The binder covers a patch of a bacterial transketolase N-terminal domain-containing protein where a helix presents glycines and an alanine among larger hydrophobic side chains, with charged loops alongside.

Target sequence: MLQISQEKELRKNPFGYDIEQLKEVALRIRRDILTMLPEAGSGHTGGPLSAADFGTALFFNEMVYDPKNPKWPDRDMWFFSFGHVTPVHYSLLAEAGFFPKRDLLKFRKLDGHLQGHPSCLDSPGIEVSSGSLGQGLSIAVGAALGSRIDKHPRRVYCLMSDGEQQEGSIWEAAMSAAHYKVDNLCGLIDFNNAQIDGKVENIMGIEPLYDKYKAFGWHAIDIDGHNYRQILDALAEAKTVKGKPTVILCRTYMGKGVSFMEDDYRWHGKPPKKEEAEKALIELGTTYQEWYQHLLNH

Starting sequence of the 79-residue minibinder: MILTFKDMMELLEYAEEVMEDYPNARLYEVELYEGEDGYKYLVHVYQEEPDRFLVFRIRLGPDNVKLVEEEIKPKEELN

Predicted starting complex, target first:
Amino acid sequence: MLQISQEKELRKNPFGYDIEQLKEVALRIRRDILTMLPEAGSGHTGGPLSAADFGTALFFNEMVYDPKNPKWPDRDMWFFSFGHVTPVHYSLLAEAGFFPKRDLLKFRKLDGHLQGHPSCLDSPGIEVSSGSLGQGLSIAVGAALGSRIDKHPRRVYCLMSDGEQQEGSIWEAAMSAAHYKVDNLCGLIDFNNAQIDGKVENIMGIEPLYDKYKAFGWHAIDIDGHNYRQILDALAEAKTVKGKPTVILCRTYMGKGVSFMEDDYRWHGKPPKKEEAEKALIELGTTYQEWYQHLLNH
Amino acid sequence: MILTFKDMMELLEYAEEVMEDYPNARLYEVELYEGEDGYKYLVHVYQEEPDRFLVFRIRLGPDNVKLVEEEIKPKEELN
Repeated sequence: MLQISQEKELRKNPFGYDIEQLKEVALRIRRDILTMLPEAGSGHTGGPLSAADFGTALFFNEMVYDPKNPKWPDRDMWFFSFGHVTPVHYSLLAEAGFFPKRDLLKFRKLDGHLQGHPSCLDSPGIEVSSGSLGQGLSIAVGAALGSRIDKHPRRVYCLMSDGEQQEGSIWEAAMSAAHYKVDNLCGLIDFNNAQIDGKVENIMGIEPLYDKYKAFGWHAIDIDGHNYRQILDALAEAKTVKGKPTVILCRTYMGKGVSFMEDDYRWHGKPPKKEEAEKALIELGTTYQEWYQHLLNH
Repeated sequence: MILTFKDMMELLEYAEEVMEDYPNARLYEVELYEGEDGYKYLVHVYQEEPDRFLVFRIRLGPDNVKLVEEEIKPKEELN
């Protein structure tokens, strides 16, 4: 049985990667996404790619967890509130070692455990099943408060979409988090440019999001969500904040990493065909056949 | 059924009171599921020992009838 001081030393990210290593992992994450989607024939491309950088920083530098013991009591907890980014969520889990990478080839297959919306019953490393926008922050606030009951230094991370900020339940949870001063809660919002087609429903205005969270009593940090120095600095800043929850607004580009998909709204909900994925994977320094075989053998 | 913060706090206030007797327990999992009875359940599970879990459950119902309950379970009895 470990002593108190040794328990503190064991509580760290299992990888501890630096920025160059994080970039290498994010490259693999993007390759995984672009291979998973044509195999499934369905799913979202743009959002998973936009979330790849801050998602990689979370899993490979920031969060405390053990892929070999997904229910480790000393772990940080994470909640992906936006279900359409399951390709990046599943890729992060596979790259971290929660399950073999070959399982990614069974995404949205009847005989696979990785479904279009995440399920904690089907997949190791998923905290809560989620199928609808707006509930994830409420659940995360509850987990952050529950972590105060056991007086554990656990942190809780809630990853959200920008569209989710239109839901009334988000603001109820935000008000509550501030009222109870849950400073072990860190929200991350994937704020991409896919919402710029000019329609009234797309102008269901969430801006000025930074000022709104500040007015609700949160500490807010606005970053370039593809800049690793800014991501890591924001995550470190969040850990210094007392008496307030923190939200990090991650300004991102839909389709980031693939030149012909980048900042192109047409790739929001469209999976690539194998030919399109081949072009993207070549740009990312591999081939479709090579990466497919890589996933299959791991 | 939408999770309300009142329901959340009711569960947490009860759990906090009980947890005074279990200072070493750690939050193990959080669940939100629909039971066979059609009600949704919010569950917070704390691990006190490797095979001893405190389960705090609140039933979320359309008629405002709620049940806050606790159980002590071994790992094999967790869902």

All structures and binding outcomes here are computed predictions, not measurements. At the start, the binder's first helix and its strands lie over target Gly142, Ala143, Leu145, Gly146 and Ile149, while its second strand also reaches the target loop containing Lys71 and Asp74. Each new design is made from the best design so far and compared with it.

Are E31S, H44R and E48F together a gain, a loss or a wash?

Prediction: A loss. Binder His44, on the third strand, rests against target Gly142, while neither glutamate has a steady contact. The edited binder cannot be placed confidently, so we can only infer that a long, charged arginine may suit this helix face poorly. The starting design stays.

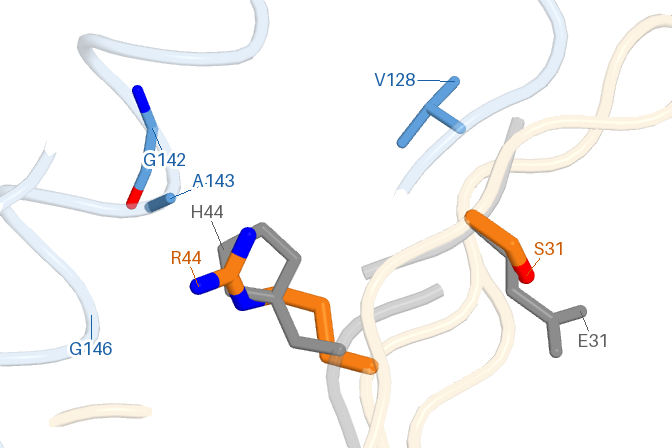
H44R and E31S are overlaid on the earlier pose near target Val128, Gly142 and Gly146, with old side chains gray, new ones orange and target residues blue. Only one of the repeated predictions is pictured each time, with dashes for its possible hydrogen bonds; some don't hold up in repeat predictions, and the text doesn't count them.

Is the effect of F5Y with L27E on affinity positive, negative or null?

Prediction: Strongly negative. Binder Phe5, on the first strand, touches target Leu145 and Tyr180, among others, and binder Leu27, on the second, sits against target Met77, Ala143 and Gly146. No reliable pose emerges after the edits, and both are dropped. Burying a carboxylate near target Asp150 is plausibly costly, though the added hydroxyl could also contribute.

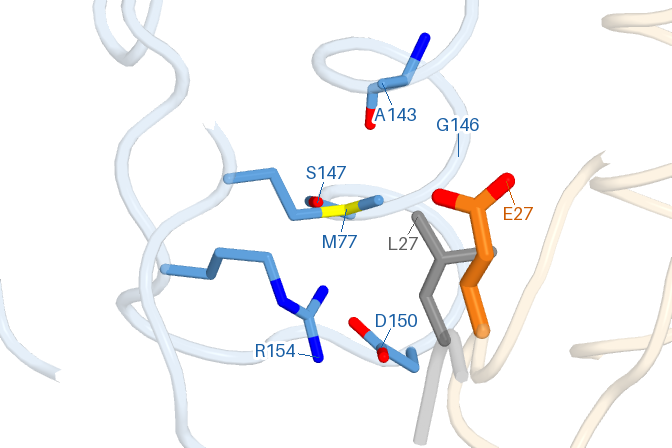
L27E is overlaid on the earlier pose among target Met77, Ala143, Gly146 and Asp150.

What binding outcome would you expect from E29G with Q47R?

Prediction: Likely improved. Binder position 29, on the second strand, loses its salt bridge to target Lys71, and position 47 loses a faint touch on target Pro73. The pose shifts: binder Met8, Ala15 and Leu32 gain contacts with target Tyr180, Ile149 and Ser138 respectively, while binder Phe5 and Met8 give up others. That resettling may explain the gain, but neither edit can be credited alone. Both carry forward.

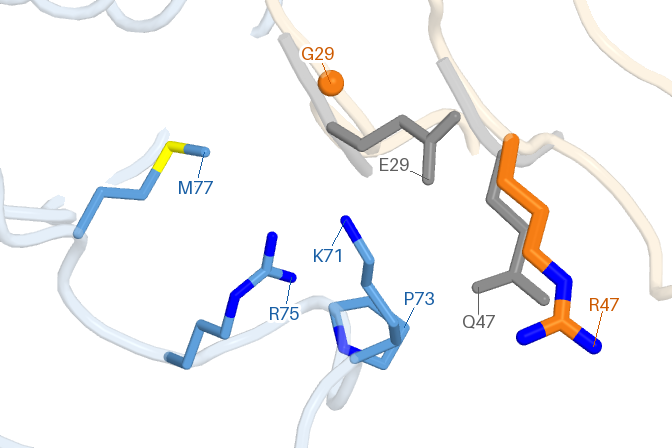
E29G and Q47R are shown with target Lys71, Pro73, Arg75 and Met77.

Is a design with E16D and V30I better than, worse than or the same as the best design so far?

Prediction: Far worse. Binder Glu16, in the first helix, lies against target Lys151, and binder Val30, on the second strand, against target Gly142 and Ala143. The new pose is uncertain. Isoleucine might crowd a close fit, or the shorter aspartate might lose reach and weaken the binder's helix. Neither is kept.

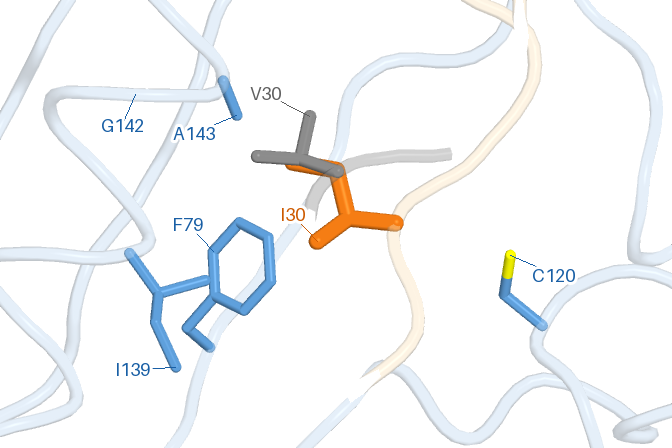
V30I is shown with target Phe79, Ile139, Gly142 and Ala143.

Does combining E20H and L27I raise, lower or preserve binding?

Prediction: It lowers binding sharply. Binder Glu20 has no regular partner on the target, which directs suspicion to binder Leu27 and its contacts with target Ala143, Gly146 and Arg154. Isoleucine is also hydrophobic but branches nearer the backbone, so shape may matter here, although there is no dependable pose to check. The edits are discarded.

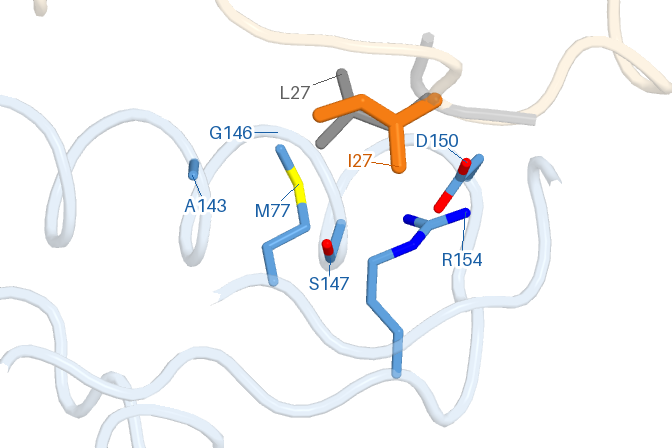
L27I is shown with target Met77, Ala143, Gly146 and Arg154.

What happens to affinity when E20N and R26H are introduced?

Prediction: Affinity falls. Binder position 20 still makes no steady contact. On the second strand, binder His26 keeps the arginine's packing against target Pro73 and His152 but loses its salt bridge to target Asp74, a likely cost. The pose also shifts, adding backbone hydrogen bonds near the binder's N-terminus while binder Leu12 and Ala15 leave target Ile149. The best design so far stands.

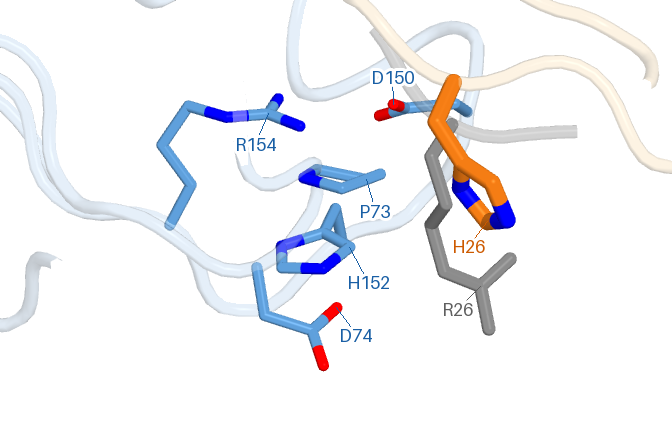
R26H is shown with target Pro73, Asp74 and His152.

Would you call L27K plus Y28W a gain, a loss or a wash?

Prediction: A large loss. Before the edits, binder Leu27 and Tyr28 form backbone hydrogen bonds with target Asp150 and Arg75 respectively, and the tyrosine leans on target Lys71. Afterward, the binder has no convincing placement. Putting lysine's charge into leucine's largely nonpolar site is a reasonable suspect, but the bulkier tryptophan may share the blame. Both are left behind.

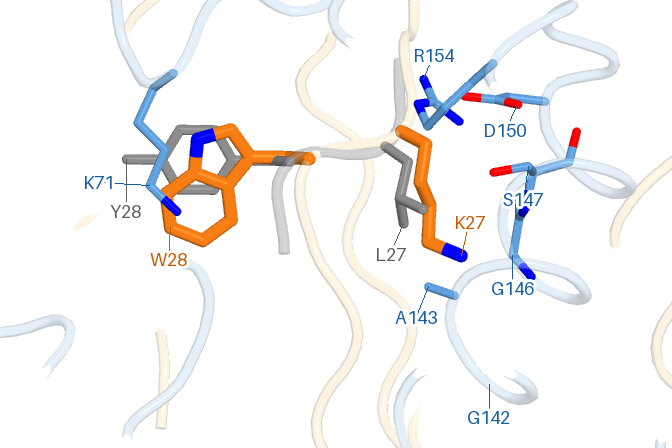
L27K and Y28W are overlaid on the earlier pose near target Lys71, Ala143, Asp150 and Arg154.

Do H44W and P50E have a positive, negative or null effect on affinity?

Prediction: Strongly positive. Like the histidine, binder Trp44 hydrogen-bonds to the backbone of target Gly142 and covers Gly146, but it also reaches target Leu145 and Ile149. Glycines leave room for a broad ring to lie close to a helix, and the indole NH can donate a hydrogen bond. Binder position 50, in a loop, has no steady contact either way, so tryptophan is the likelier cause, though it is not tested alone. Both edits carry forward.

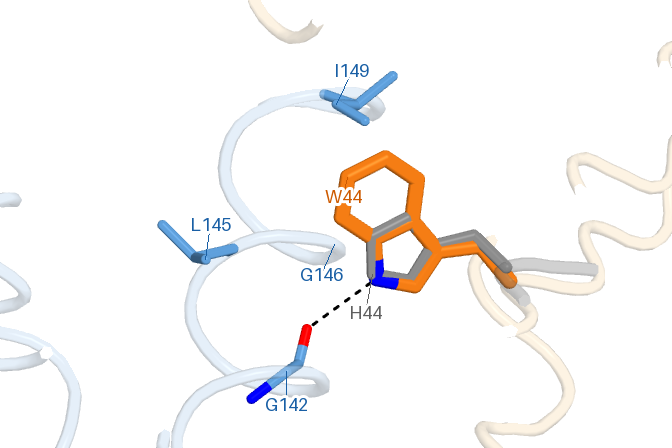
H44W is shown with target Gly142, Leu145, Gly146 and Ile149.

How should binding with L27R and E31R compare with the best design so far?

Prediction: Likely much impaired. Binder Arg27 gains a hydrogen bond to target Ser147, but gives up leucine's packing on target Ala143 and Gly146 and brings a positive charge close to target Arg154. Binder Arg31 only grazes target Cys120 and Val128. Lost packing and repulsion probably outweigh the new bond, and the edits are dropped.

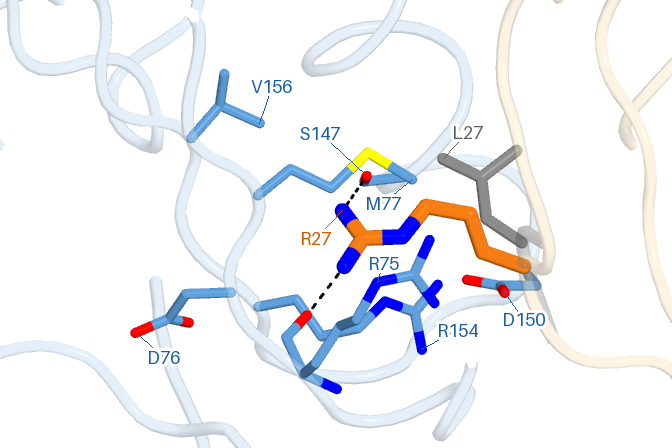
L27R is shown with target Met77, Ser147, Asp150 and Arg154.

Is binding better, worse or the same with A25G, G29E and D51N?

Prediction: About the same. Binder Glu29 restores the salt bridge to target Lys71. In the binder's loops, position 25 still just brushes target Asp150, and position 51 has no steady partner. The bridge may be worth little, or it may be offset, since binder Met19 loses contact with target Asp150. This design is not adopted.

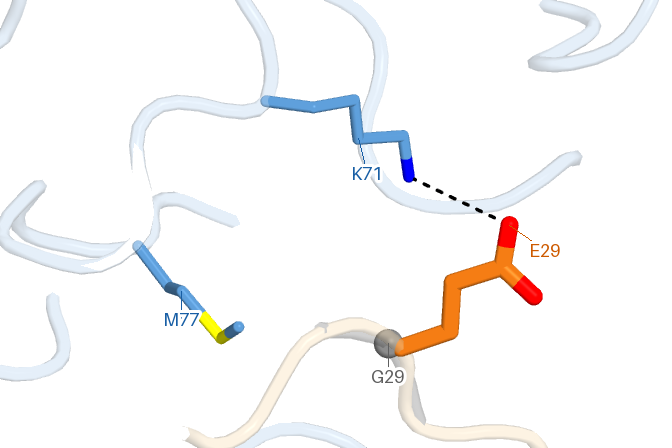
G29E is shown with target Lys71 and Met77.

Where does affinity go when L12R, E16R and M19H enter the binder?

Prediction: It falls steeply. All three sit in the binder's first helix, where Leu12 contacts target Leu145 and Ile149, Met19 contacts target Ile149 and Asp150, and Glu16 skims target Arg148 and Ile149. No trustworthy pose results. The edits plausibly strip hydrophobic cover from target Ile149 while adding positive charge near target Arg148. None is kept.

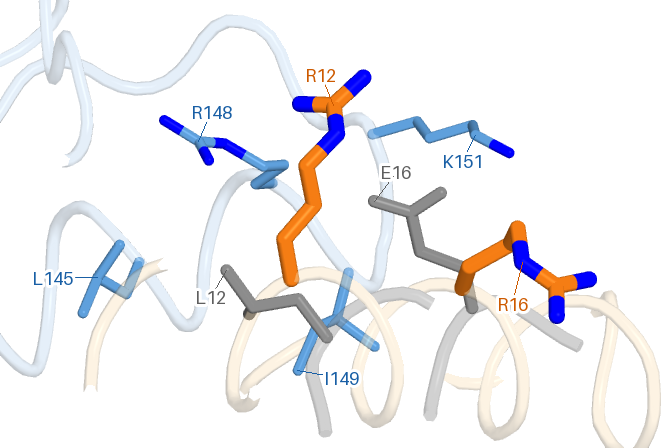
L12R and E16R are overlaid on the earlier pose near target Leu145, Arg148, Ile149 and Lys151.

Do Y28W, W44R and E49G add up to a gain, a loss or a wash?

Prediction: A heavy loss. Binder Glu49 has no steady contact, whereas binder Trp44 spans the target helix and binder Tyr28 meets the target's Lys71 loop. The new placement is unresolved. Losing the ring at position 44 is a plausible cause, but both Arg44 and Trp28 appear in earlier losing designs, so their effects cannot be separated. All three edits are set aside.

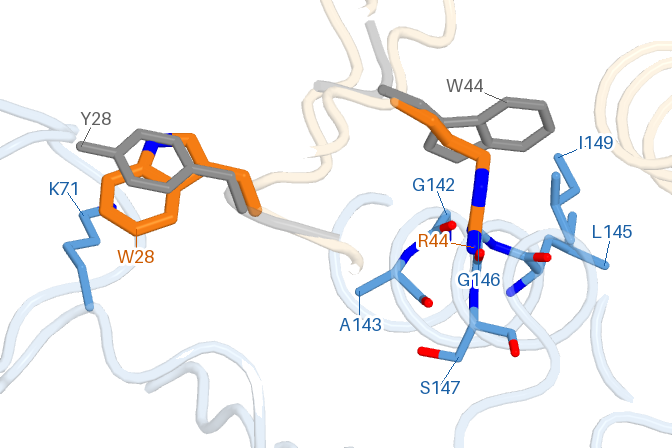
W44R and Y28W are overlaid on the earlier pose near target Lys71, Gly142, Leu145 and Ile149.

Is the effect of E16P with L42P positive, negative or null?

Prediction: Strongly negative. Binder Pro16 retains only a light touch on target Ile149, and binder Pro42 loses leucine's contact with target Gly142. Binder Leu12 and Trp44 also lose some packing, although the first strand gains contacts. Proline lacks a backbone NH and may distort both the first helix and the third strand. Neither edit survives.

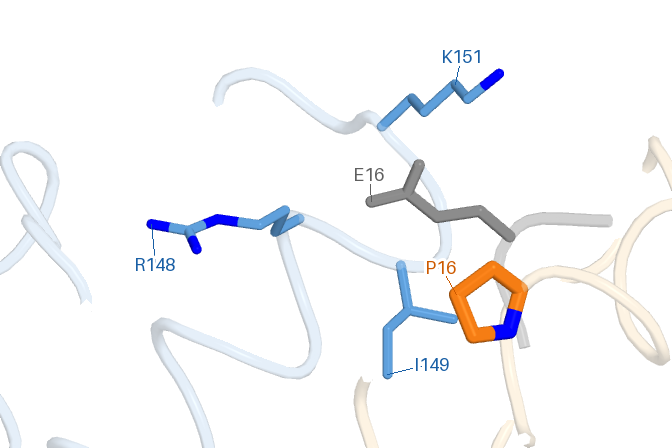
E16P is shown with target Arg148, Ile149 and Lys151.

What outcome would you expect from M9E, G29E and E49G?

Prediction: Likely improved binding. In the binder's first helix, position 9 trades packing on target Tyr180 for a salt bridge with target Arg148, which binder Glu16 now also pairs with. Binder Glu29 regains target Lys71, and position 49 remains without a steady contact. Because G29E also appears in a design that makes no headway, the Arg148 pairing is the likelier explanation, though unproven. All three edits carry forward.

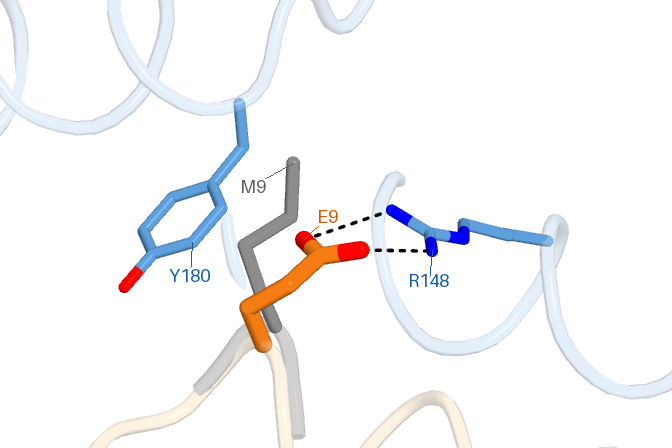
M9E is shown with target Arg148 and Tyr180.

This last design is the best overall and is predicted to bind far better than the start, with a confidently modelled interface. It carries M9E, H44W, Q47R, E49G and P50E, with position 29 back to glutamate.

Final sequence: MILTFKDMEELLEYAEEVMEDYPNARLYEVELYEGEDGYKYLVWVYREGEDRFLVFRIRLGPDNVKLVEEEIKPKEELN

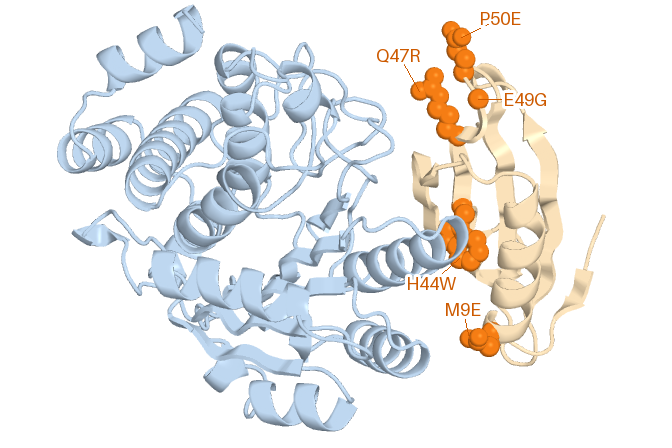
The final complex shows the target in pale blue and the binder in pale orange, with side chains that differ from the start as orange spheres.

The predictions favor a binder that covers the target helix from Gly142 to Ile149 with closely fitting hydrophobic side chains. On the binder, that means leucine at 27, tryptophan at 44 and valine at 30, supported by Leu12, Met19, Leu42 and Tyr46. Around that core, they favor complementary charges: binder Arg26 for target Asp74, and binder Glu9 and Glu16 for target Arg148. The bridge from binder Glu29 to target Lys71 appears optional. Since the edits come in groups, these assignments remain inferences. The predictions argue against charge or early branching at binder position 27, extra bulk at 30, arginine at 44, positive charge facing target Arg148, and proline in the helix or strands that carry the interface.